# Tuning a nanobody against VirB11, residue by residue

The target is VirB11, a type IV secretion system protein from Hyphomicrobiales, possibly represented here by just one domain.

Target sequence: MSQLHSQARLIRKLQEALGHTICAALDDPAVVEIICNPDGRLFIERLGHGVAPAGTMSALSAEIIIGSVAHALRSEADRDQPIISGELPIGGHRFEGLLPPVVVAPAFTVRRRASLLIAAEK

Starting nanobody: QVQLVESGGGSVQPGESLRLSCQASGRISDINFMAWYRQAPGKQRELVARISVFGVTTYGDSAWGRFTISRDNTRNTVYLQMTSLNVEDTAVYYCNGIRILEFGTDDVEQYWGRGTQVTVSS

The predicted pose of the binder on its target:
Amino acid sequence: MSQLHSQARLIRKLQEALGHTICAALDDPAVVEIICNPDGRLFIERLGHGVAPAGTMSALSAEIIIGSVAHALRSEADRDQPIISGELPIGGHRFEGLLPPVVVAPAFTVRRRASLLIAAEK
Amino acid sequence: QVQLVESGGGSVQPGESLRLSCQASGRISDINFMAWYRQAPGKQRELVARISVFGVTTYGDSAWGRFTISRDNTRNTVYLQMTSLNVEDTAVYYCNGIRILEFGTDDVEQYWGRGTQVTVSS
């Protein structure tokens, strides 16, 4: 009971931090990858259309996103463990988060999980 | 409106330790980042340490390895444990809080304490 409520709250907070643009992209079957660079520029790669700018993300918001994912993965996230890798609690998409000092500012990528790939494994 | 009050400053000799405390008037779990800054005479204010609501920490170059930031949400308090102090650590230490008003943007609300003096002299 409380475990299910805690996960739902975490997912809602993560969706709020990711924002509309990223959440919409994760629901778009044409999307391959979402990229947040250390300079705060967002990019979305789509099948057949390449990589295109998708707006900006403040460094503070990017750090909150990485911290939220690390929390969901029960992982540490600090200068001693500055690389956070795993699956988002939303859709099982592959997440890679980077914190200083390996980058000058927080950065992350999300590789959208393709439904067909998951089915092929069964 | 969040008020921040620092305590624990004082005079010490090189090599000694101090622990600073920052008491918040509201819940620090509602504040995205808590931080310690310092300002020495004639110098610009600089980040000493920051901790996010998810526990992600960032340390300024002068603090790494010697200082530890921590938080206690039940007491609404943030701490800075300082060890191996030297004369260059003499400064006014300020508590800072940042609440993100709109994720993805630089739109934030900041809270500052009045500061506490730390003096390291032989």

Every structure and effect on binding below comes from a prediction model, so treat them as informed guesses rather than measurements. Numbering is sequential along each chain, not by an antibody scheme.

The starting design sits against a largely helical surface. Its CDR1 residue Phe33 rests on the target's Leu60, Glu63 and Ile64. From CDR2, Phe54 covers Ile64, Gly67, Ser68 and His71, while Arg50 forms a salt bridge with Glu63. CDR3 places Phe103 against Ala17, Ser61 and Ile64, and framework Trp64 leans on Arg79.

Each candidate modifies the best design so far and is compared with it. Mutated residues are always the nanobody's, and the residues they touch are the target's.

## Candidate 1

Phe54 to Asn and Phe103 to Ala remove the two rings flanking the target's Ile64. The result is a poorer predicted binder. Asn54 hydrogen bonds to Ser68 and the Ile64 backbone but loses His71, and Ala103 only grazes the surface. The new bonds probably cannot repay the lost nonpolar burial.

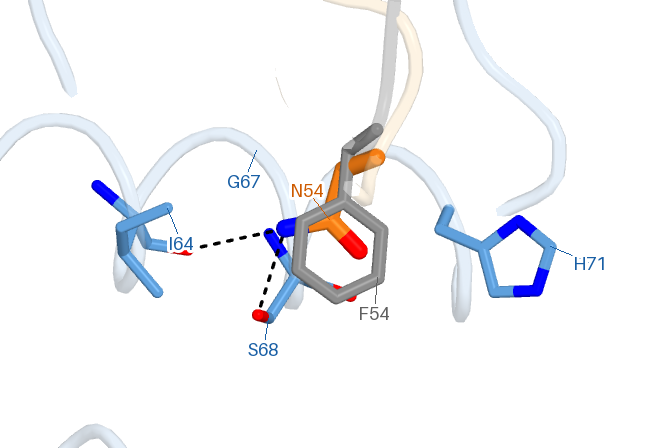
Phe54 to Asn near Ile64, Gly67, Ser68 and His71, with the old side chain gray, the new one orange and target residues blue. Each close-up shows one of several predicted models, with close polar atoms joined by dashes; some don't hold up in repeat predictions, and the text doesn't count them.

## Candidate 2

Val56 to Asn puts a polar group where CDR2 touches Glu63 and Ala77, and Phe103 to Trp enlarges the ring over Ala17, Ser61 and Ile64. This candidate underperforms badly in silico, with no dependable binding pose. Tryptophan may fit poorly, or position 56 may need to stay nonpolar.

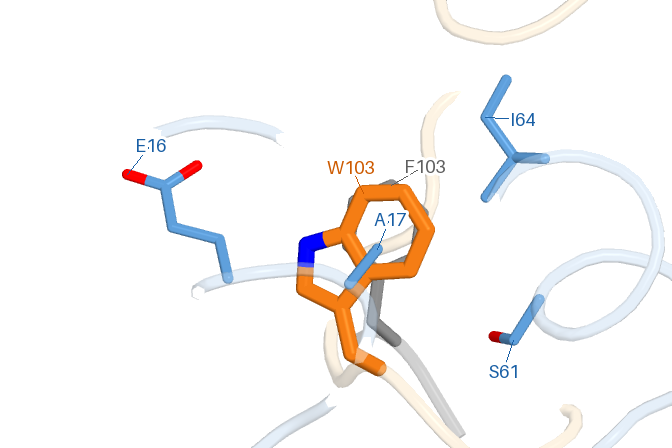
Phe103 to Trp beside Glu16, Ala17, Ser61 and Ile64.

## Candidate 3

Phe54 to Tyr adds a hydroxyl to the ring on Gly67 and His71, while Ile98 to Trp adds CDR3 bulk against Leu60. The pair makes a much poorer predicted binder, and its placement is uncertain. Either enlargement could crowd the helix.

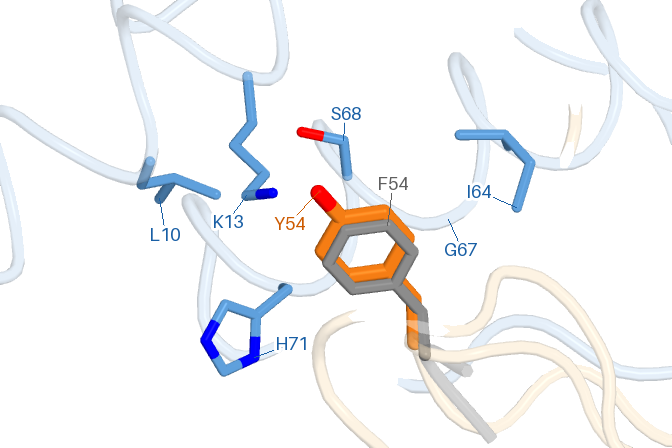
Phe54 to Tyr among Leu10, Lys13, Ile64, Gly67, Ser68 and His71.

## Candidate 4

Three rings bordering Ile64 change together: Phe33 to Leu, Phe54 to Tyr and Phe103 to Gly. The candidate underperforms by a wide margin in silico and finds no reliable pose. Losing two aromatic side chains plausibly leaves too little surface to hold the helix.

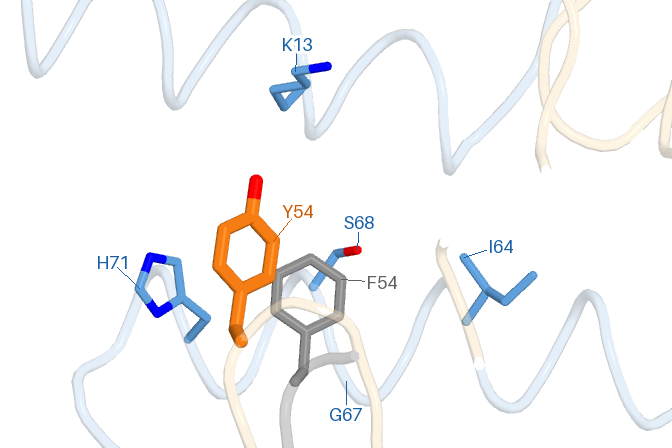
Phe54 to Tyr near Lys13, Ile64, Gly67, Ser68 and His71.

## Candidate 5

Val56 to Thr adds polarity by Ala77, Ile98 to Val trims a Leu60 contact, and Phe103 to Trp expands the ring on Ala17. This is a far poorer predicted binder with an unresolved pose. Like candidate 2, it couples Trp103 with a polar residue 56, so their effects remain entangled.

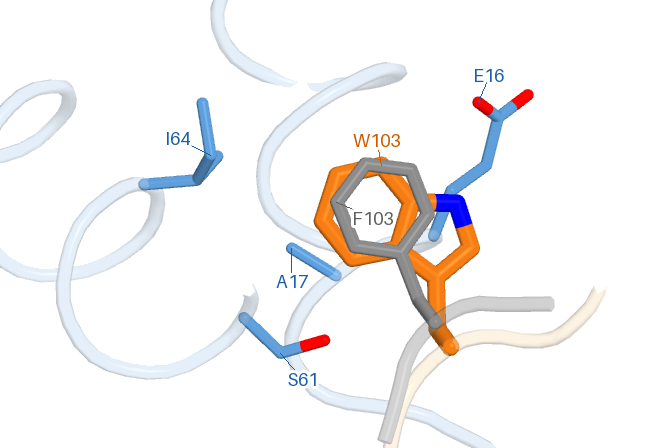
Phe103 to Trp with Glu16, Ala17, Ser61 and Ile64.

## Candidate 6

In CDR3, Ile100 to Met alters a Leu60 contact, and Thr105 to Tyr replaces a residue whose backbone hydrogen bonds to Ser58. The design underperforms heavily in silico. Met100 reaches Leu60 and Ser61, but Tyr105 merely brushes Ser61. The backbone bonds from positions 104 and 105 to Ser58 vanish, as does Arg50's salt bridge, suggesting a displaced loop.

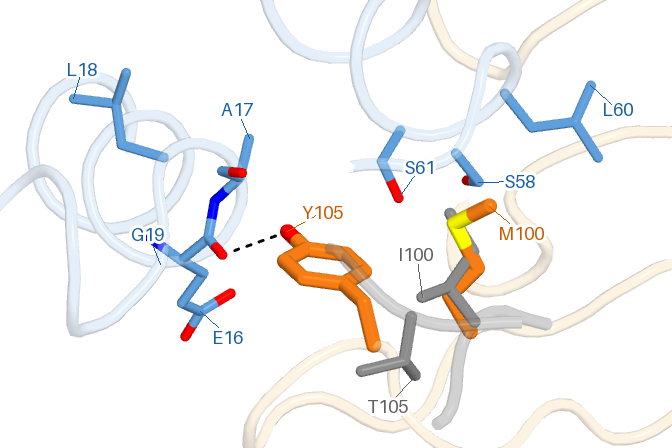
Thr105 to Tyr and Ile100 to Met near Ser58, Leu60 and Ser61, with the old binder laid onto the new pose.

## Candidate 7

Asn32 to Asp in CDR1 and Val53 to Met in CDR2 change two residues that hardly reach Ile64. The result is a better predicted binder and becomes the best design so far. Asp32 forms a salt bridge with Lys13, while Met53, Phe54 and Phe103 all pack against that lysine. The gain likely comes from meeting both its charged tip and its hydrocarbon stem.

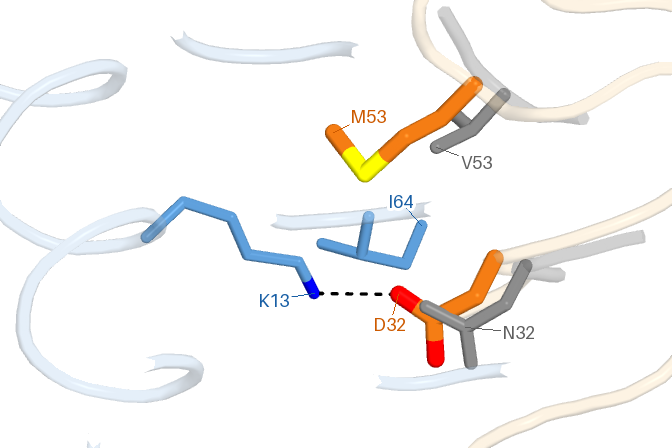
Val53 to Met and Asn32 to Asp beside Lys13 and Ile64.

## Candidate 8

Asp32 to Glu lengthens Lys13's partner, Ser52 to Thr adds a methyl at a faint contact with Glu63 and Ile64, and Phe54 to Tyr modifies a ring now also touching Leu10 and Lys13. The trio is a far poorer predicted binder, lacking a trustworthy pose. Tyr54 is a recurring suspect, though never tested alone.

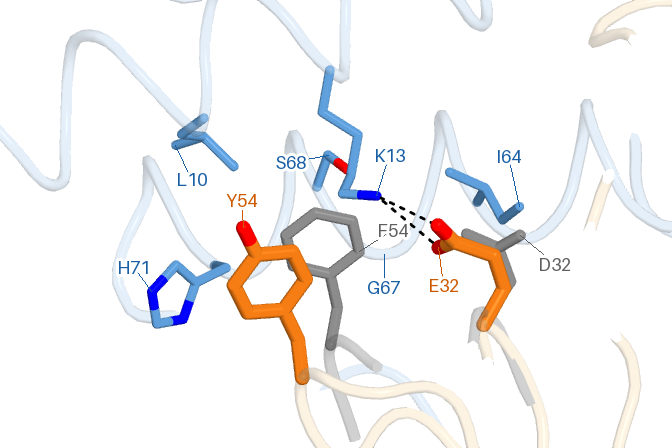
Phe54 to Tyr and Asp32 to Glu near Leu10, Lys13, Ile64 and His71.

## Candidate 9

Val56 to Ile extends a side chain on Glu63. Gly104 to Asp replaces a residue with backbone bonds to Ser58 and Ser61, and Val108 to Glu changes one skimming Leu60. This candidate outperforms in silico, and all three mutations carry forward.

Ile56 contacts Glu63, Ala77 and Leu99, Asp104 hydrogen bonds to the His20 backbone, and Glu108 has no lasting partner. Arg50 trades its salt bridge for packing on Leu60, which Ile98 leaves. The broader nonpolar contact and new loop anchor may outweigh those losses.

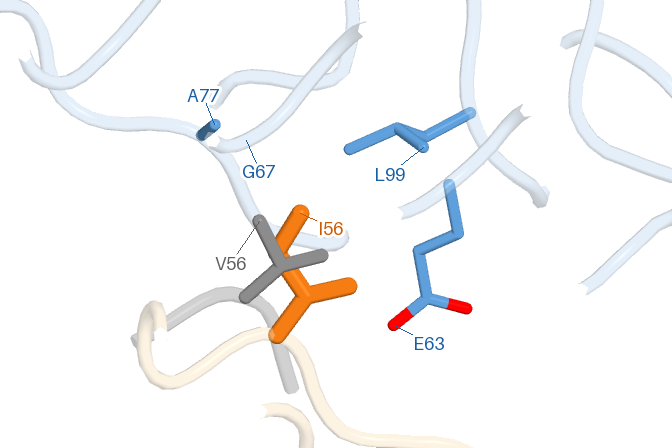
Val56 to Ile with Glu63, Gly67, Ala77 and Leu99.

## Candidate 10

Arg50 to His shortens a side chain on Leu60, and Phe54 to Ile swaps the ring between Leu10 and His71 for a branched chain. The outcome is a much poorer predicted binder that cannot be placed with confidence. Nonpolar character alone may be insufficient at position 54, although His50 could also be responsible.

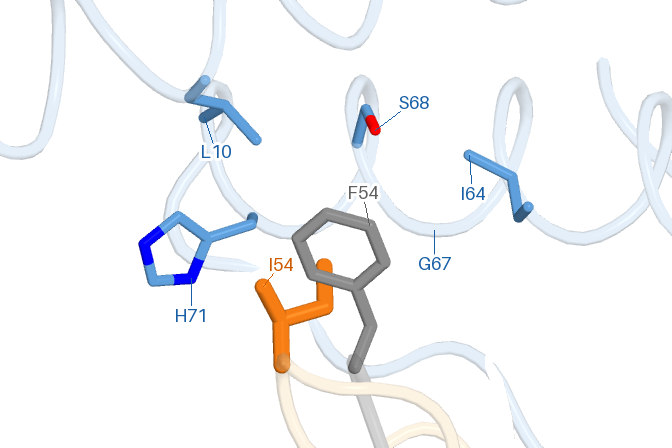
Phe54 to Ile among Leu10, Ile64, Gly67, Ser68 and His71.

## Candidate 11

Ser52 to Pro and Asp106 to Glu alter light contacts, the first with Glu63 and the second with Ser58 and Ser61. Together they underperform sharply in silico. Glu106 packs on Ser58 and Arg50 regains its salt bridge, but Met53 and Phe54 leave Ile64, and Phe54 also loses Gly67. Proline's rigid backbone may distort CDR2.

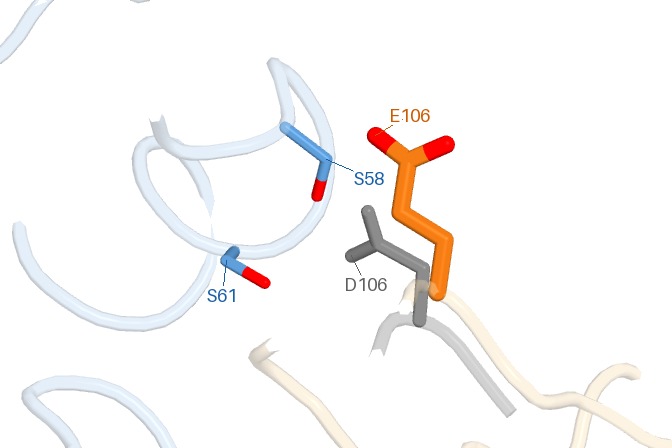
Asp106 to Glu beside Ser58 and Ser61.

## Candidate 12

Phe103 to Leu shrinks a residue touching Lys13, Glu16, Ala17, Ser61 and Ile64, while Asp104 to Thr replaces the partner of the His20 backbone. This makes a far poorer predicted binder. Leu103 keeps only Ala17 and Ser61, and Thr104 rests on Gly19 without the His20 bond. CDR3 appears to lose both coverage and anchoring.

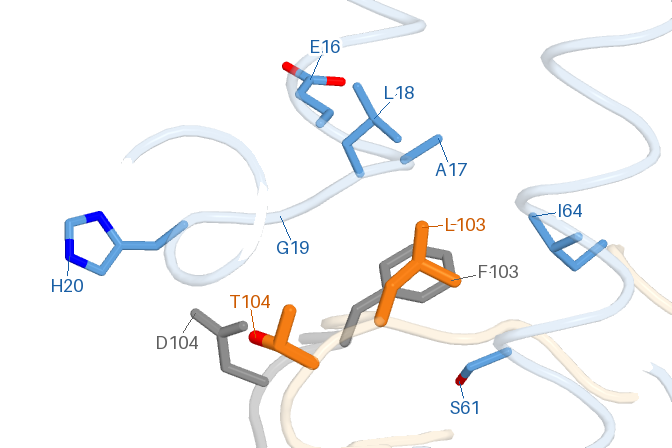
Phe103 to Leu and Asp104 to Thr near Ala17, Gly19, His20, Ser61 and Ile64.

## Candidate 13

Ile56 to Val and Ile100 to Val each remove one carbon, from a residue on Glu63, Ala77 and Leu99 and from one grazing Ser61. The candidate underperforms greatly in silico. Val56 keeps all three partners, Val100 has none consistently, and Asp104 loses its His20 bond. A CDR3 shift is possible, but the contacts hardly explain so large a drop.

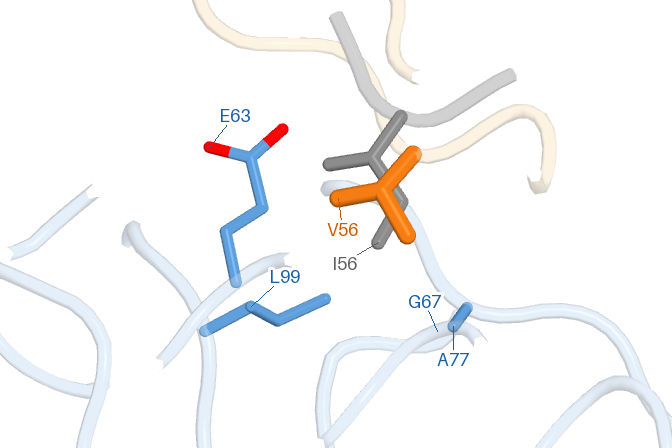
Ile56 to Val near Glu63, Gly67, Ala77 and Leu99.

## Candidate 14

Ser52 to Arg introduces a long, positive side chain at the slight Glu63 contact, and Phe54 to Thr removes the ring over Gly67 and Ser68. The design is a much poorer predicted binder with no credible pose. Any attraction to Glu63 seems unable to offset crowding or the missing ring.

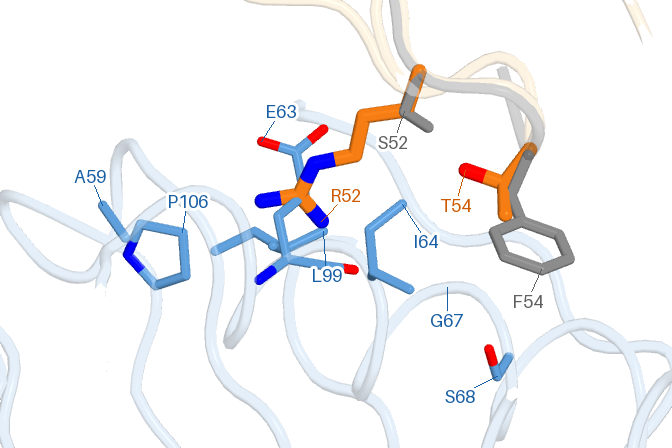
Phe54 to Thr and Ser52 to Arg near Glu63, Ile64, Gly67 and Ser68, with the variant laid onto the earlier design's pose.

## Candidate 15

Phe54 to Gly strips away the side chain on Gly67 and His71, while Phe103 to Lys puts a positive charge in the site bordered by Lys13 and Glu16. This pair underperforms severely in silico, leaving the pose in doubt. As in candidate 1, losing both rings probably costs too much packing.

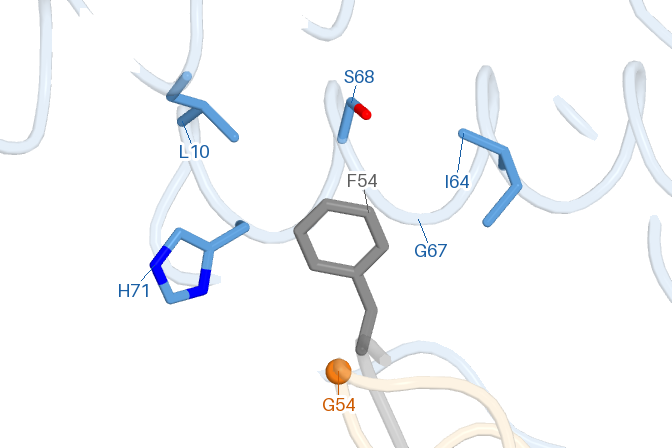
Phe54 to Gly near Leu10, Ile64, Gly67, Ser68 and His71, with the variant laid onto the earlier design's pose.

## Candidate 16

Ser52 to Gly removes a side chain just brushing Glu63, and Glu102 to Asp shortens a CDR3 residue with no regular target partner. The result is a better predicted binder, so both mutations stay. Neither adds a contact, and Phe54 even loses Ile64, leaving the gain unexplained by contacts. Glycine may let CDR2 settle more comfortably.

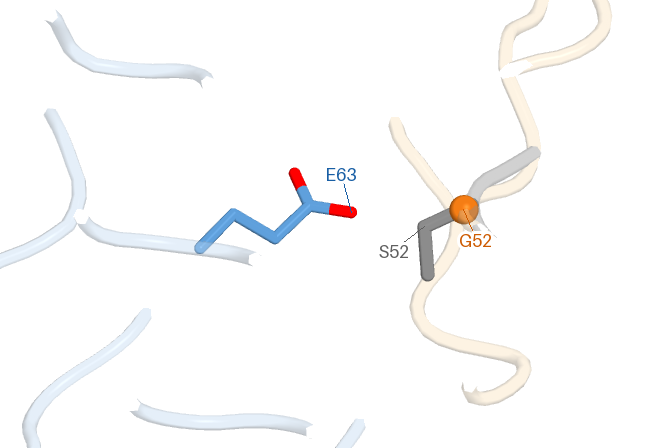
Ser52 to Gly beside Glu63.

## Candidate 17

Phe54 to Ser replaces the ring touching Leu10, Lys13, Gly67, Ser68 and His71, and Ile100 to Leu reshapes a light contact with Leu60 and Ser61. This candidate is a far poorer predicted binder. Leu100 packs on Leu60 and Ile64, but Ser54 retains only Gly67, and Met53 loses Lys13 and Ile64. The ring may also support its neighbor's position.

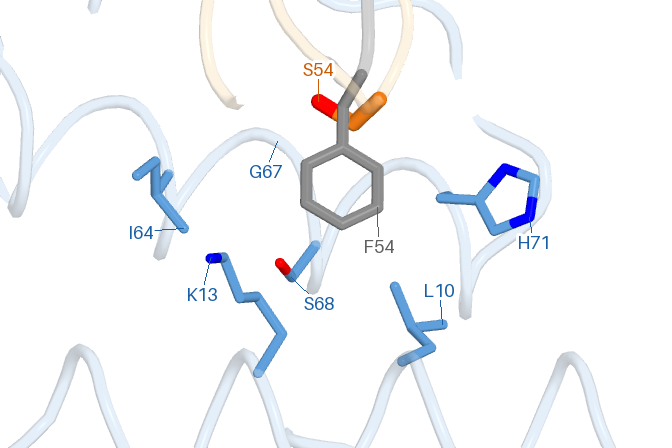
Phe54 to Ser among Leu10, Lys13, Ile64, Gly67, Ser68 and His71.

## Candidate 18

Arg50 to Gly deletes a side chain on Leu60, and Phe54 to Met puts a flexible chain in the ring's place over Gly67. The design underperforms by a large margin in silico, with no convincing pose. Methionine may not reproduce a flat aromatic face, and losing Arg50 could leave a gap.

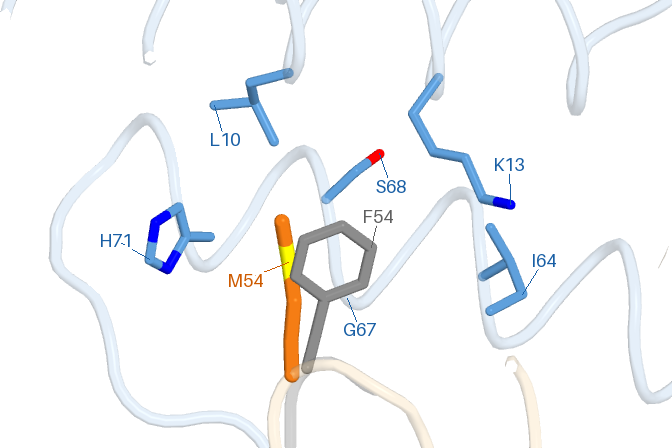
Phe54 to Met near Leu10, Lys13, Gly67 and His71, with the variant laid onto the earlier design's pose.

## What this target wants

The overall best is candidate 16, a far better predicted binder than the start, with a confidently modelled interface. It carries Asn32 to Asp, Ser52 to Gly, Val53 to Met, Val56 to Ile, Glu102 to Asp, Gly104 to Asp and Val108 to Glu.

Final sequence: QVQLVESGGGSVQPGESLRLSCQASGRISDIDFMAWYRQAPGKQRELVARIGMFGITTYGDSAWGRFTISRDNTRNTVYLQMTSLNVEDTAVYYCNGIRILDFDTDDEEQYWGRGTQVTVSS

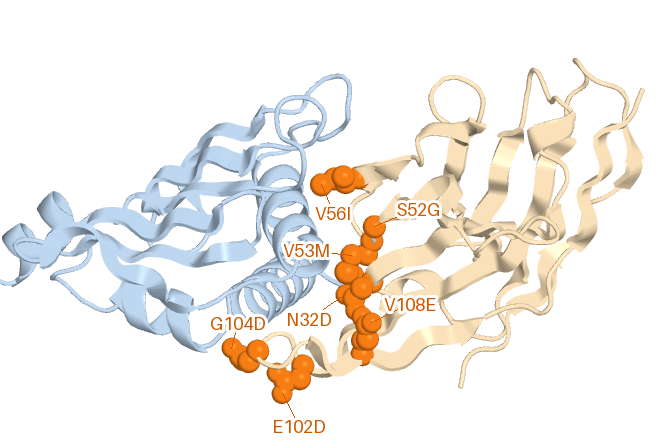
The whole final complex, with the target pale blue, the binder pale orange and side chains that differ from the start as orange spheres.

Since mutations always come in groups, individual contributions remain inferred. The predictions favor phenylalanine at binder positions 54 and 103. Phe54 lies over the target's Gly67, where the absent side chain leaves room for a flat ring, and reaches Leu10, Lys13, Ser68 and His71. Phe103 spans Lys13, Glu16, Ala17, Ser61 and Ile64. Phe33 and Arg50 cover Leu60, and Trp64 rests on Arg79.

Around that core, they favor a short acid at 32 and a long nonpolar chain at 53 to engage Lys13, isoleucine at 56 toward Ala77 and Leu99, and aspartate at 104 for the His20 backbone. Position 52 does best with glycine.

The predictions argue against replacing either central ring, even with another aromatic, and against bulk or proline at 52, polar residues at 56, or changes to Ile100. They also give little reason to chase a salt bridge with Glu63 at the expense of nonpolar packing.